Scientist: The binder covers a helix and a neighboring strand on a bacterial DUF503 domain-containing protein.

The target sequence is MIIGLLTLDIFIPEAGSLKSKRFVIRSLKDRLAKFNVSVAEDANNLWQRTTISIVCVTNDTSHLYSTFEKIKNLVLSEASIEVLKMDIELL

The starting nanobody is QVQLVESGGGLVQAGGSLRLSCAASGFTGRIYTMWWYRQAPGKEREWVAAITVRNGAAWYADSVKGRFTISRDNAKNTVYLQMNSLKPEDTAVYYCNVNGNLPGRPVKEYWGQGTQVTVSA

What does that surface offer?

Colleague: The target's helix presents Y65, E69, K72 and L76, and the strand running from E82 to L90 mixes charged and hydrophobic side chains. Numbering is sequential along each chain, not an antibody scheme. All structures and binding effects here are computed, not measured.

Scientist: What does R54E+V107R do to the starting binder?

Colleague: It is predicted to be very harmful, leaving no reliable pose. V107 in CDR3 lies against target L76 and V83 to K85, with a backbone hydrogen bond to V83, so arginine brings charge into a largely greasy spot. In CDR2, glutamate replaces an arginine near target D87 and E89, inviting repulsion. Either could be responsible.

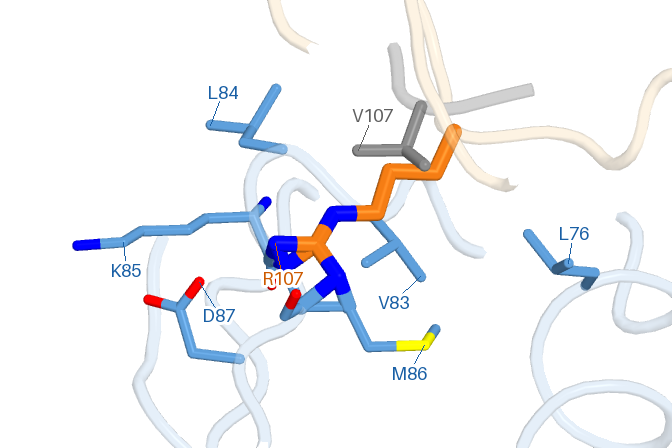
V107R beside target L76 and V83 to D87, with the old side chain gray, the new one orange and target residues blue. These views use one predicted model apiece and draw its polar contacts as dashes; the text counts only contacts that most of the models share.

Scientist: And N55K+E109Q?

Colleague: That pair is expected to help, and it becomes the template, the best design so far and the base for further replacements. In CDR3, E109 forms a salt bridge with target K72, whereas Q109 hydrogen-bonds to K72 and N73 and rests on L76. That broader fit may outweigh the lost charge pairing, including binder R30's bridge to target D87. Position 55 only grazes target E89 either way, but neither replacement is isolated.

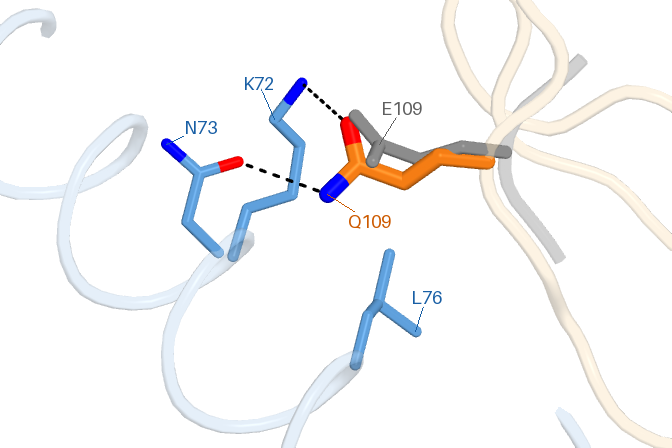
E109Q with target K72, N73 and L76.

Scientist: How about T33E+N99F?

Colleague: The combination is computed to be strongly unfavorable, with no dependable complex. N99 in CDR3 nestles against target K72, L76 and M86, where a phenyl ring may not fit. T33 in CDR1 skims target M86 and I88, poor company for an acid.

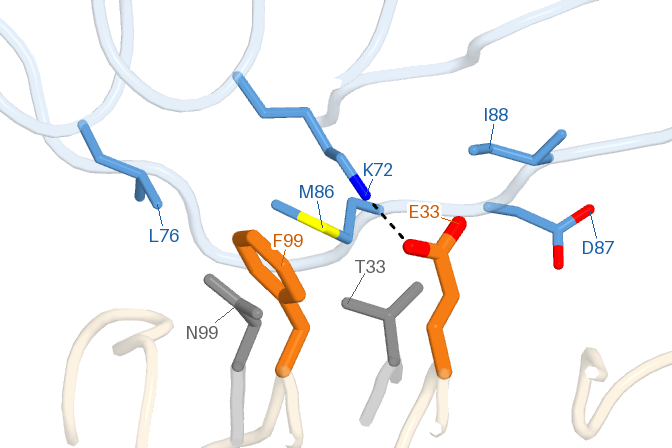
N99F and T33E near target K72, L76, M86 and I88.

Scientist: What about W59Y alone?

Colleague: It is expected to hurt badly, and the pose becomes uncertain. W59 in CDR2 leans on target Y65 and I88, spanning helix and strand. Tyrosine is smaller and more polar, so it probably covers that patch less well.

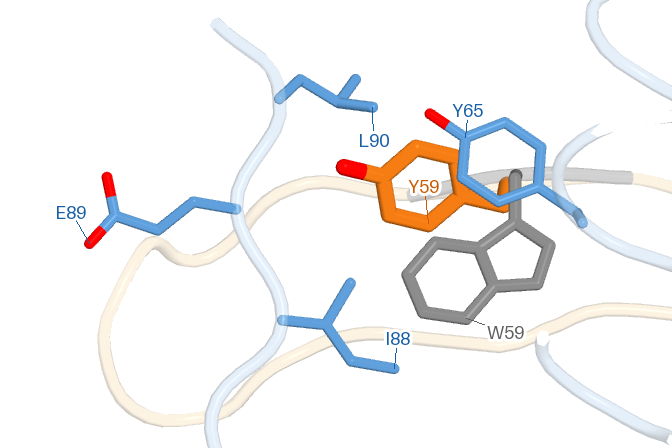
W59Y, laid onto the template's pose, beside target Y65 and I88.

Scientist: Where does N97I+P106L lead?

Colleague: To a design computed to be much less favorable, without a convincing pose. Isoleucine cannot keep N97's side-chain hydrogen bond to target K72. Leucine replaces a proline that touches target E82 and may stiffen CDR3. Their effects cannot be separated.

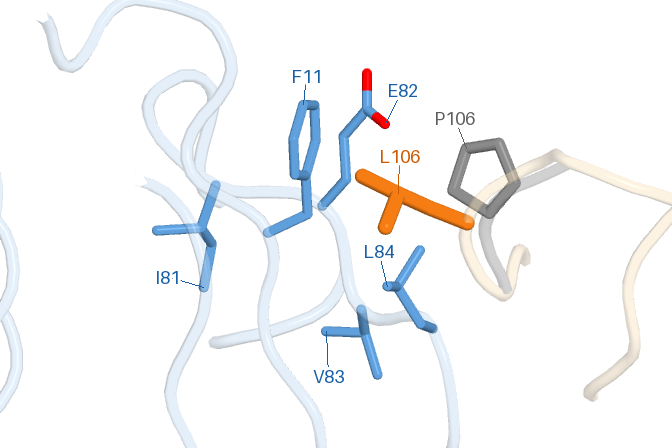
P106L, laid onto the template's pose, near target F11, E82 and L84.

Scientist: Take Y32Q+T52V+A57N+N99D.

Colleague: Together they are predicted to be very harmful, and no placement is trustworthy. Y32 in CDR1 hydrogen-bonds to the target's L84 backbone and covers K85 and M86, which glutamine may do poorly. Aspartate at 99 adds charge beside target L76 and M86. In CDR2, T52 meets target I88 and A57 brushes L90, so the cause could lie in several places.

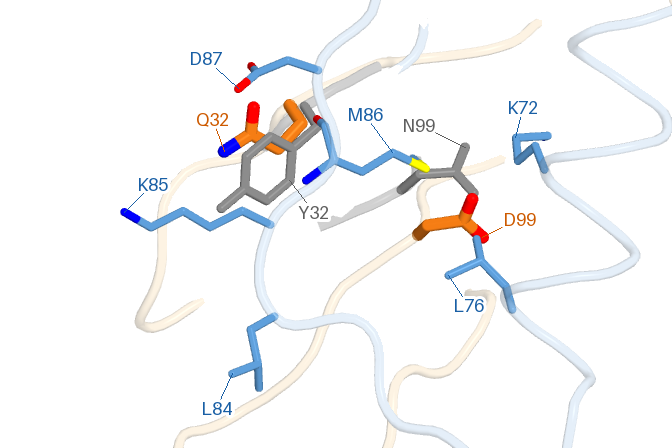
Y32Q and N99D, laid onto the template's pose, near target K72, L76 and L84 to D87.

Scientist: And R30N+V107N?

Colleague: These are expected to hurt severely, with no settled pose. Removing R30 from CDR1 could relieve repulsion from target K85. Asparagine at 107, however, puts a polar amide against target L76, V83 and L84, which seems the likelier problem.

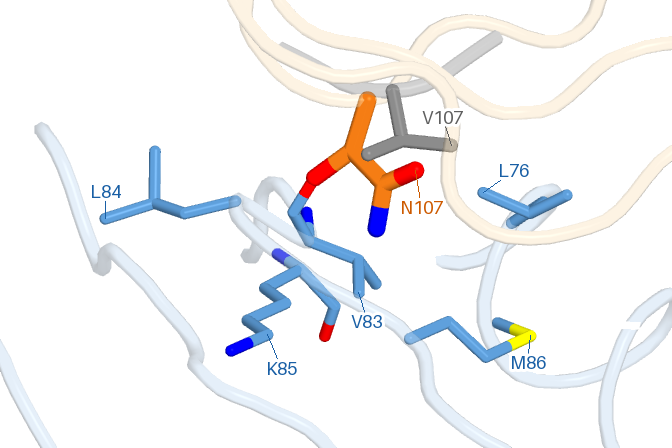
V107N beside target L76, V83 and L84.

Scientist: What happens with Y32W?

Colleague: It is computed to be favorable and becomes the template. Tryptophan gives up the hydrogen bond to the target's L84 backbone but spreads across K85, M86 and D87, while binder A57 settles onto target L90. Wider coverage of the strand plausibly explains the gain.

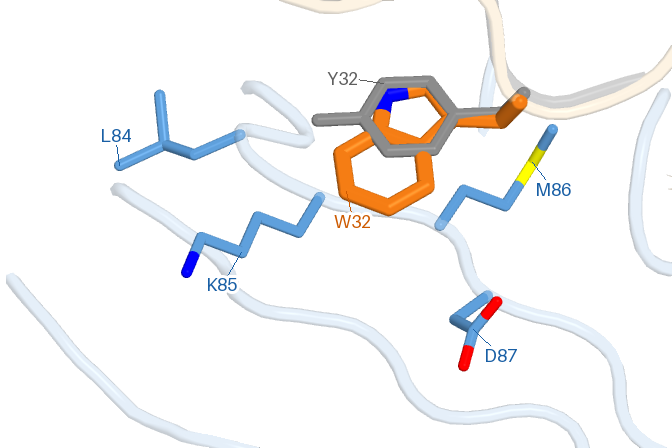
Y32W against target L84 to D87.

Scientist: Next, T52Q+A57V+N99F+P106I?

Colleague: That set is predicted to be highly harmful, yielding no credible pose. It disturbs contacts with target I88, L90, K72 and M86, and E82, respectively. Phenylalanine may crowd position 99, but the other replacements cloud that reading.

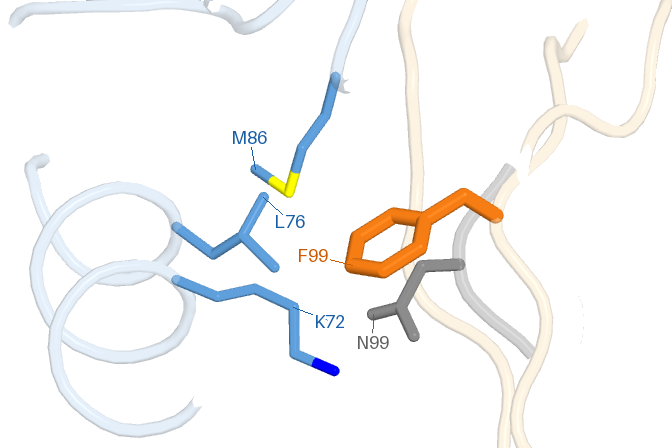
N99F with target K72, L76 and M86.

Scientist: What does P106Y do?

Colleague: It is predicted to be harmless, with no clear gain, so the template keeps proline. Tyrosine retains the contact with target E82 and reaches F11 and L84 too. Proline is evidently not essential, though the contacts don't explain why the extra coverage brings no benefit.

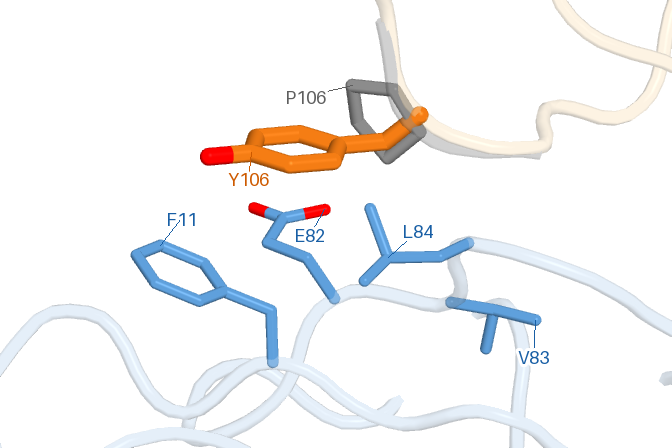
P106Y with target F11, E82 and L84.

Scientist: How does W32D+N99M fare?

Colleague: It is computed to be very unfavorable, and the binder has no reliable position. Aspartate removes the ring lying over target K85 to D87 and could repel D87. Methionine needs more room than asparagine beside target K72 and M86.

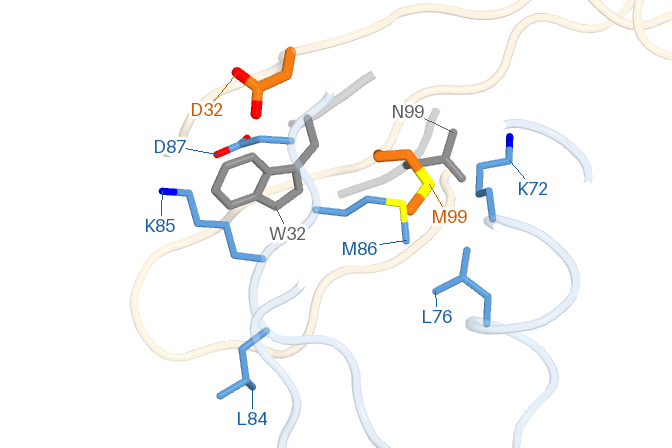
N99M and W32D near target K72 and K85 to D87.

Scientist: And T33D+R54F+N99L+V107L?

Colleague: Expect these to hurt greatly, as no convincing complex emerges. In this template R54 forms salt bridges with target D87 and E89, which phenylalanine cannot make. Aspartate brings charge near target M86 and I88, and the leucines reshape the CDR3 contacts around K72 and L76.

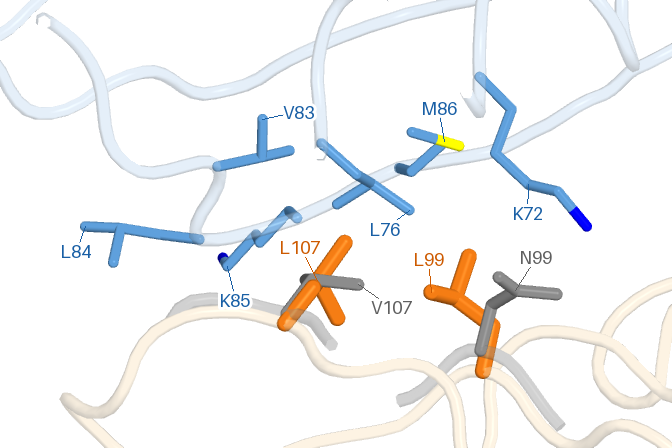
V107L and N99L near target K72, L76, V83 and M86.

Scientist: What about T33V+T52K+R54F+V107I?

Colleague: This design is predicted to be very harmful, with its pose in doubt. R54's salt bridges are again impossible, and lysine at 52 puts charge by target I88. The milder changes, at 33 near target M86 and 107 near V83, cannot be judged in that company.

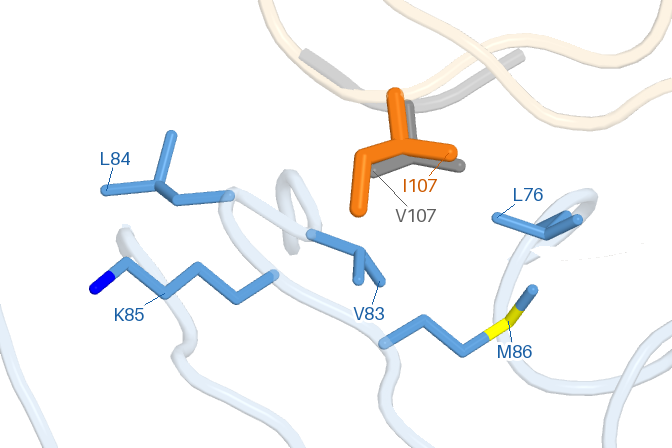
V107I, laid onto the template's pose, beside target L76, V83 and L84.

Scientist: Consider W35K+V107F.

Colleague: The pair is computed to be strongly unfavorable and gives no dependable pose. W35 in CDR1 rests on target E69 and K72, and lysine loses that flat surface while possibly repelling K72. Phenylalanine at 107 might pry apart the backbone pairing with target V83.

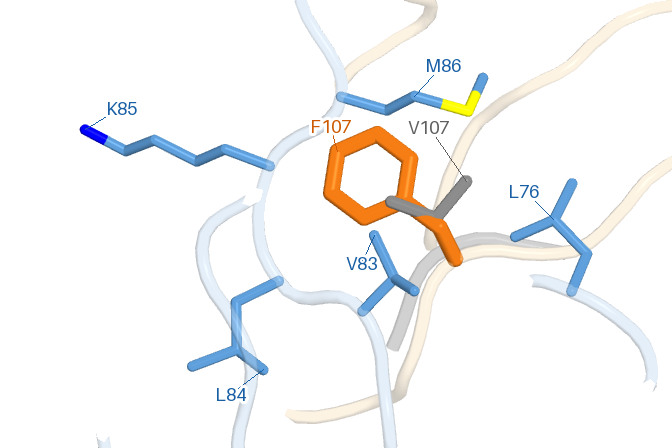
V107F, laid onto the template's pose, beside target L76, V83 and L84.

Scientist: And W32Y+N99D?

Colleague: They are expected to hurt considerably. D99 gains a salt bridge with target K72 and still touches M86, while Y32 keeps K85 and M86 but loses D87. Binder T52 and A57 come away from target I88 and L90, and N101 loses its hydrogen bond to the L84 backbone. The new bridge may not repay the cost of partly burying an acid.

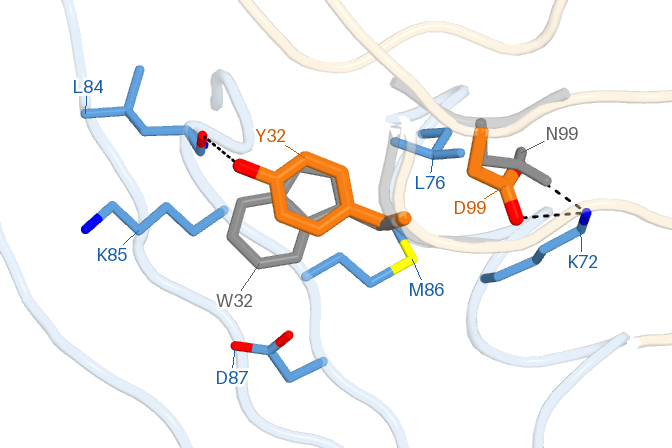
W32Y and N99D with target K72 and K85 to D87.

Scientist: What of W32Y+T52I+K55N+P103R?

Colleague: This combination is predicted to be helpful and becomes the template. I52 keeps threonine's contact with target I88 using a fully hydrophobic side chain, a plausible benefit. Y32 covers target K85 and M86 but not D87, N55 grazes I88 instead of E89, and position 103 has no lasting contact either way.

Elsewhere, binder R30 regains its bridge to target D87, W59 reaches F68 and N99 reaches L76. Binder A57 leaves target L90, and both N101 and V107 lose their hold on L84. No single replacement can take the credit.

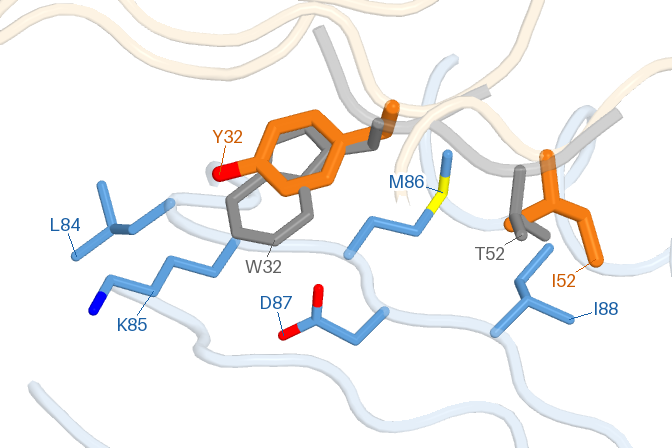
W32Y and T52I along target K85 to I88.

Scientist: How about T33V+N55W+A58D+P106D?

Colleague: The result is computed to be far less favorable. W55 gains a hydrogen bond to the target's I88 backbone and lies on E89, and Q109 packs against K72. But D106 sits by the like-charged target E82, and binder W59 loses F68 and I88. V33 remains marginal, and D58 loses alanine's faint touch on target Y65. Repulsion and the lost tryptophan contacts probably dominate.

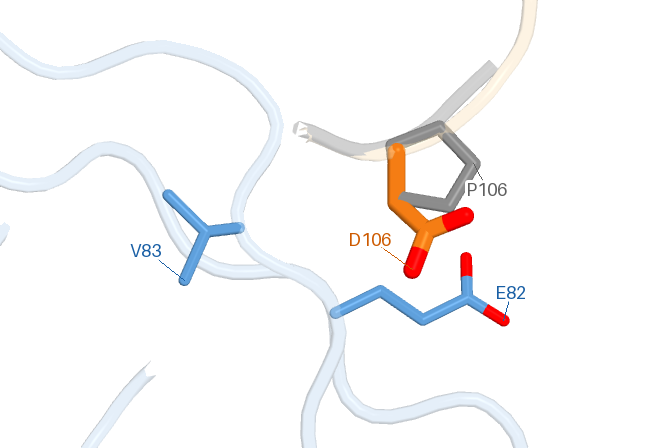
P106D beside target E82 and V83.

Scientist: And T33V+I52L+N55P+N101L?

Colleague: They are predicted to be very harmful, leaving no trustworthy pose. Only I52 has a firm contact, with target I88, while the others skim the target. Leucine's different branching or proline's constraint on CDR2 could matter, but the contacts don't settle it.

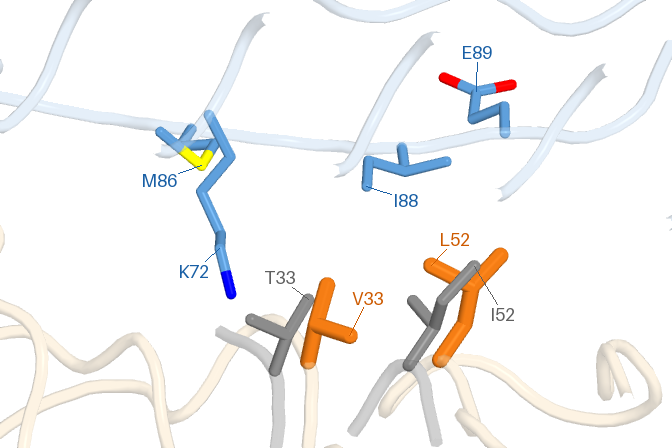
T33V and I52L near target K72, M86 and I88.

Scientist: Which design comes out best overall?

Colleague: The one carrying T52I+P103R+E109Q relative to the start, with positions 32 and 55 back to their original residues. It is computed to be far more favorable than the start, with a confidently modelled interface.

Its sequence is QVQLVESGGGLVQAGGSLRLSCAASGFTGRIYTMWWYRQAPGKEREWVAAIIVRNGAAWYADSVKGRFTISRDNAKNTVYLQMNSLKPEDTAVYYCNVNGNLRGRPVKQYWGQGTQVTVSA

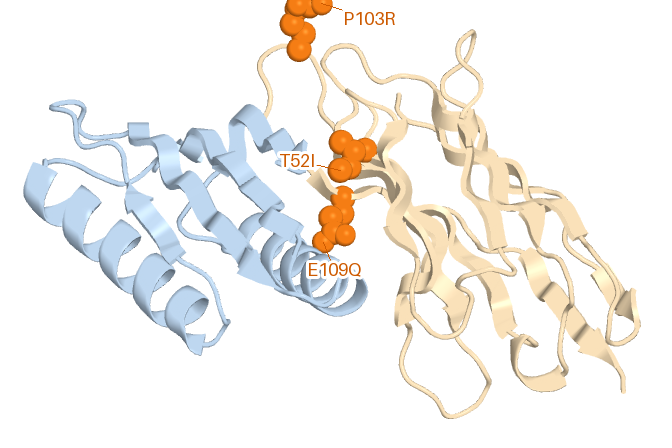
The final complex, with the target pale blue, the binder pale orange and side chains that differ from the start as orange spheres.

Scientist: So what does this target want from a binder?

Colleague: The predictions favor aromatic cover, with W59 across target Y65, F68 and I88, and tyrosine or tryptophan at 32 over K85 and M86. Binder W35, Y37 and W47 hold the helix around target E69. Compact hydrophobic residues appear to suit 52, against target I88, and 107, where valine meets L76 and pairs backbones with V83.

Around target K72, the best design uses the neutral amides N97, N99 and Q109, while binder R30 and R54 pair with target D87. Position 106 accepts proline or tyrosine.

The clearest thing to avoid is shrinking W59 to tyrosine. The predictions also disfavor every design that replaces N99 or V107, removes R54, or puts an acid at 32, 33 or 106, though those replacements always come with others, so their individual costs remain uncertain.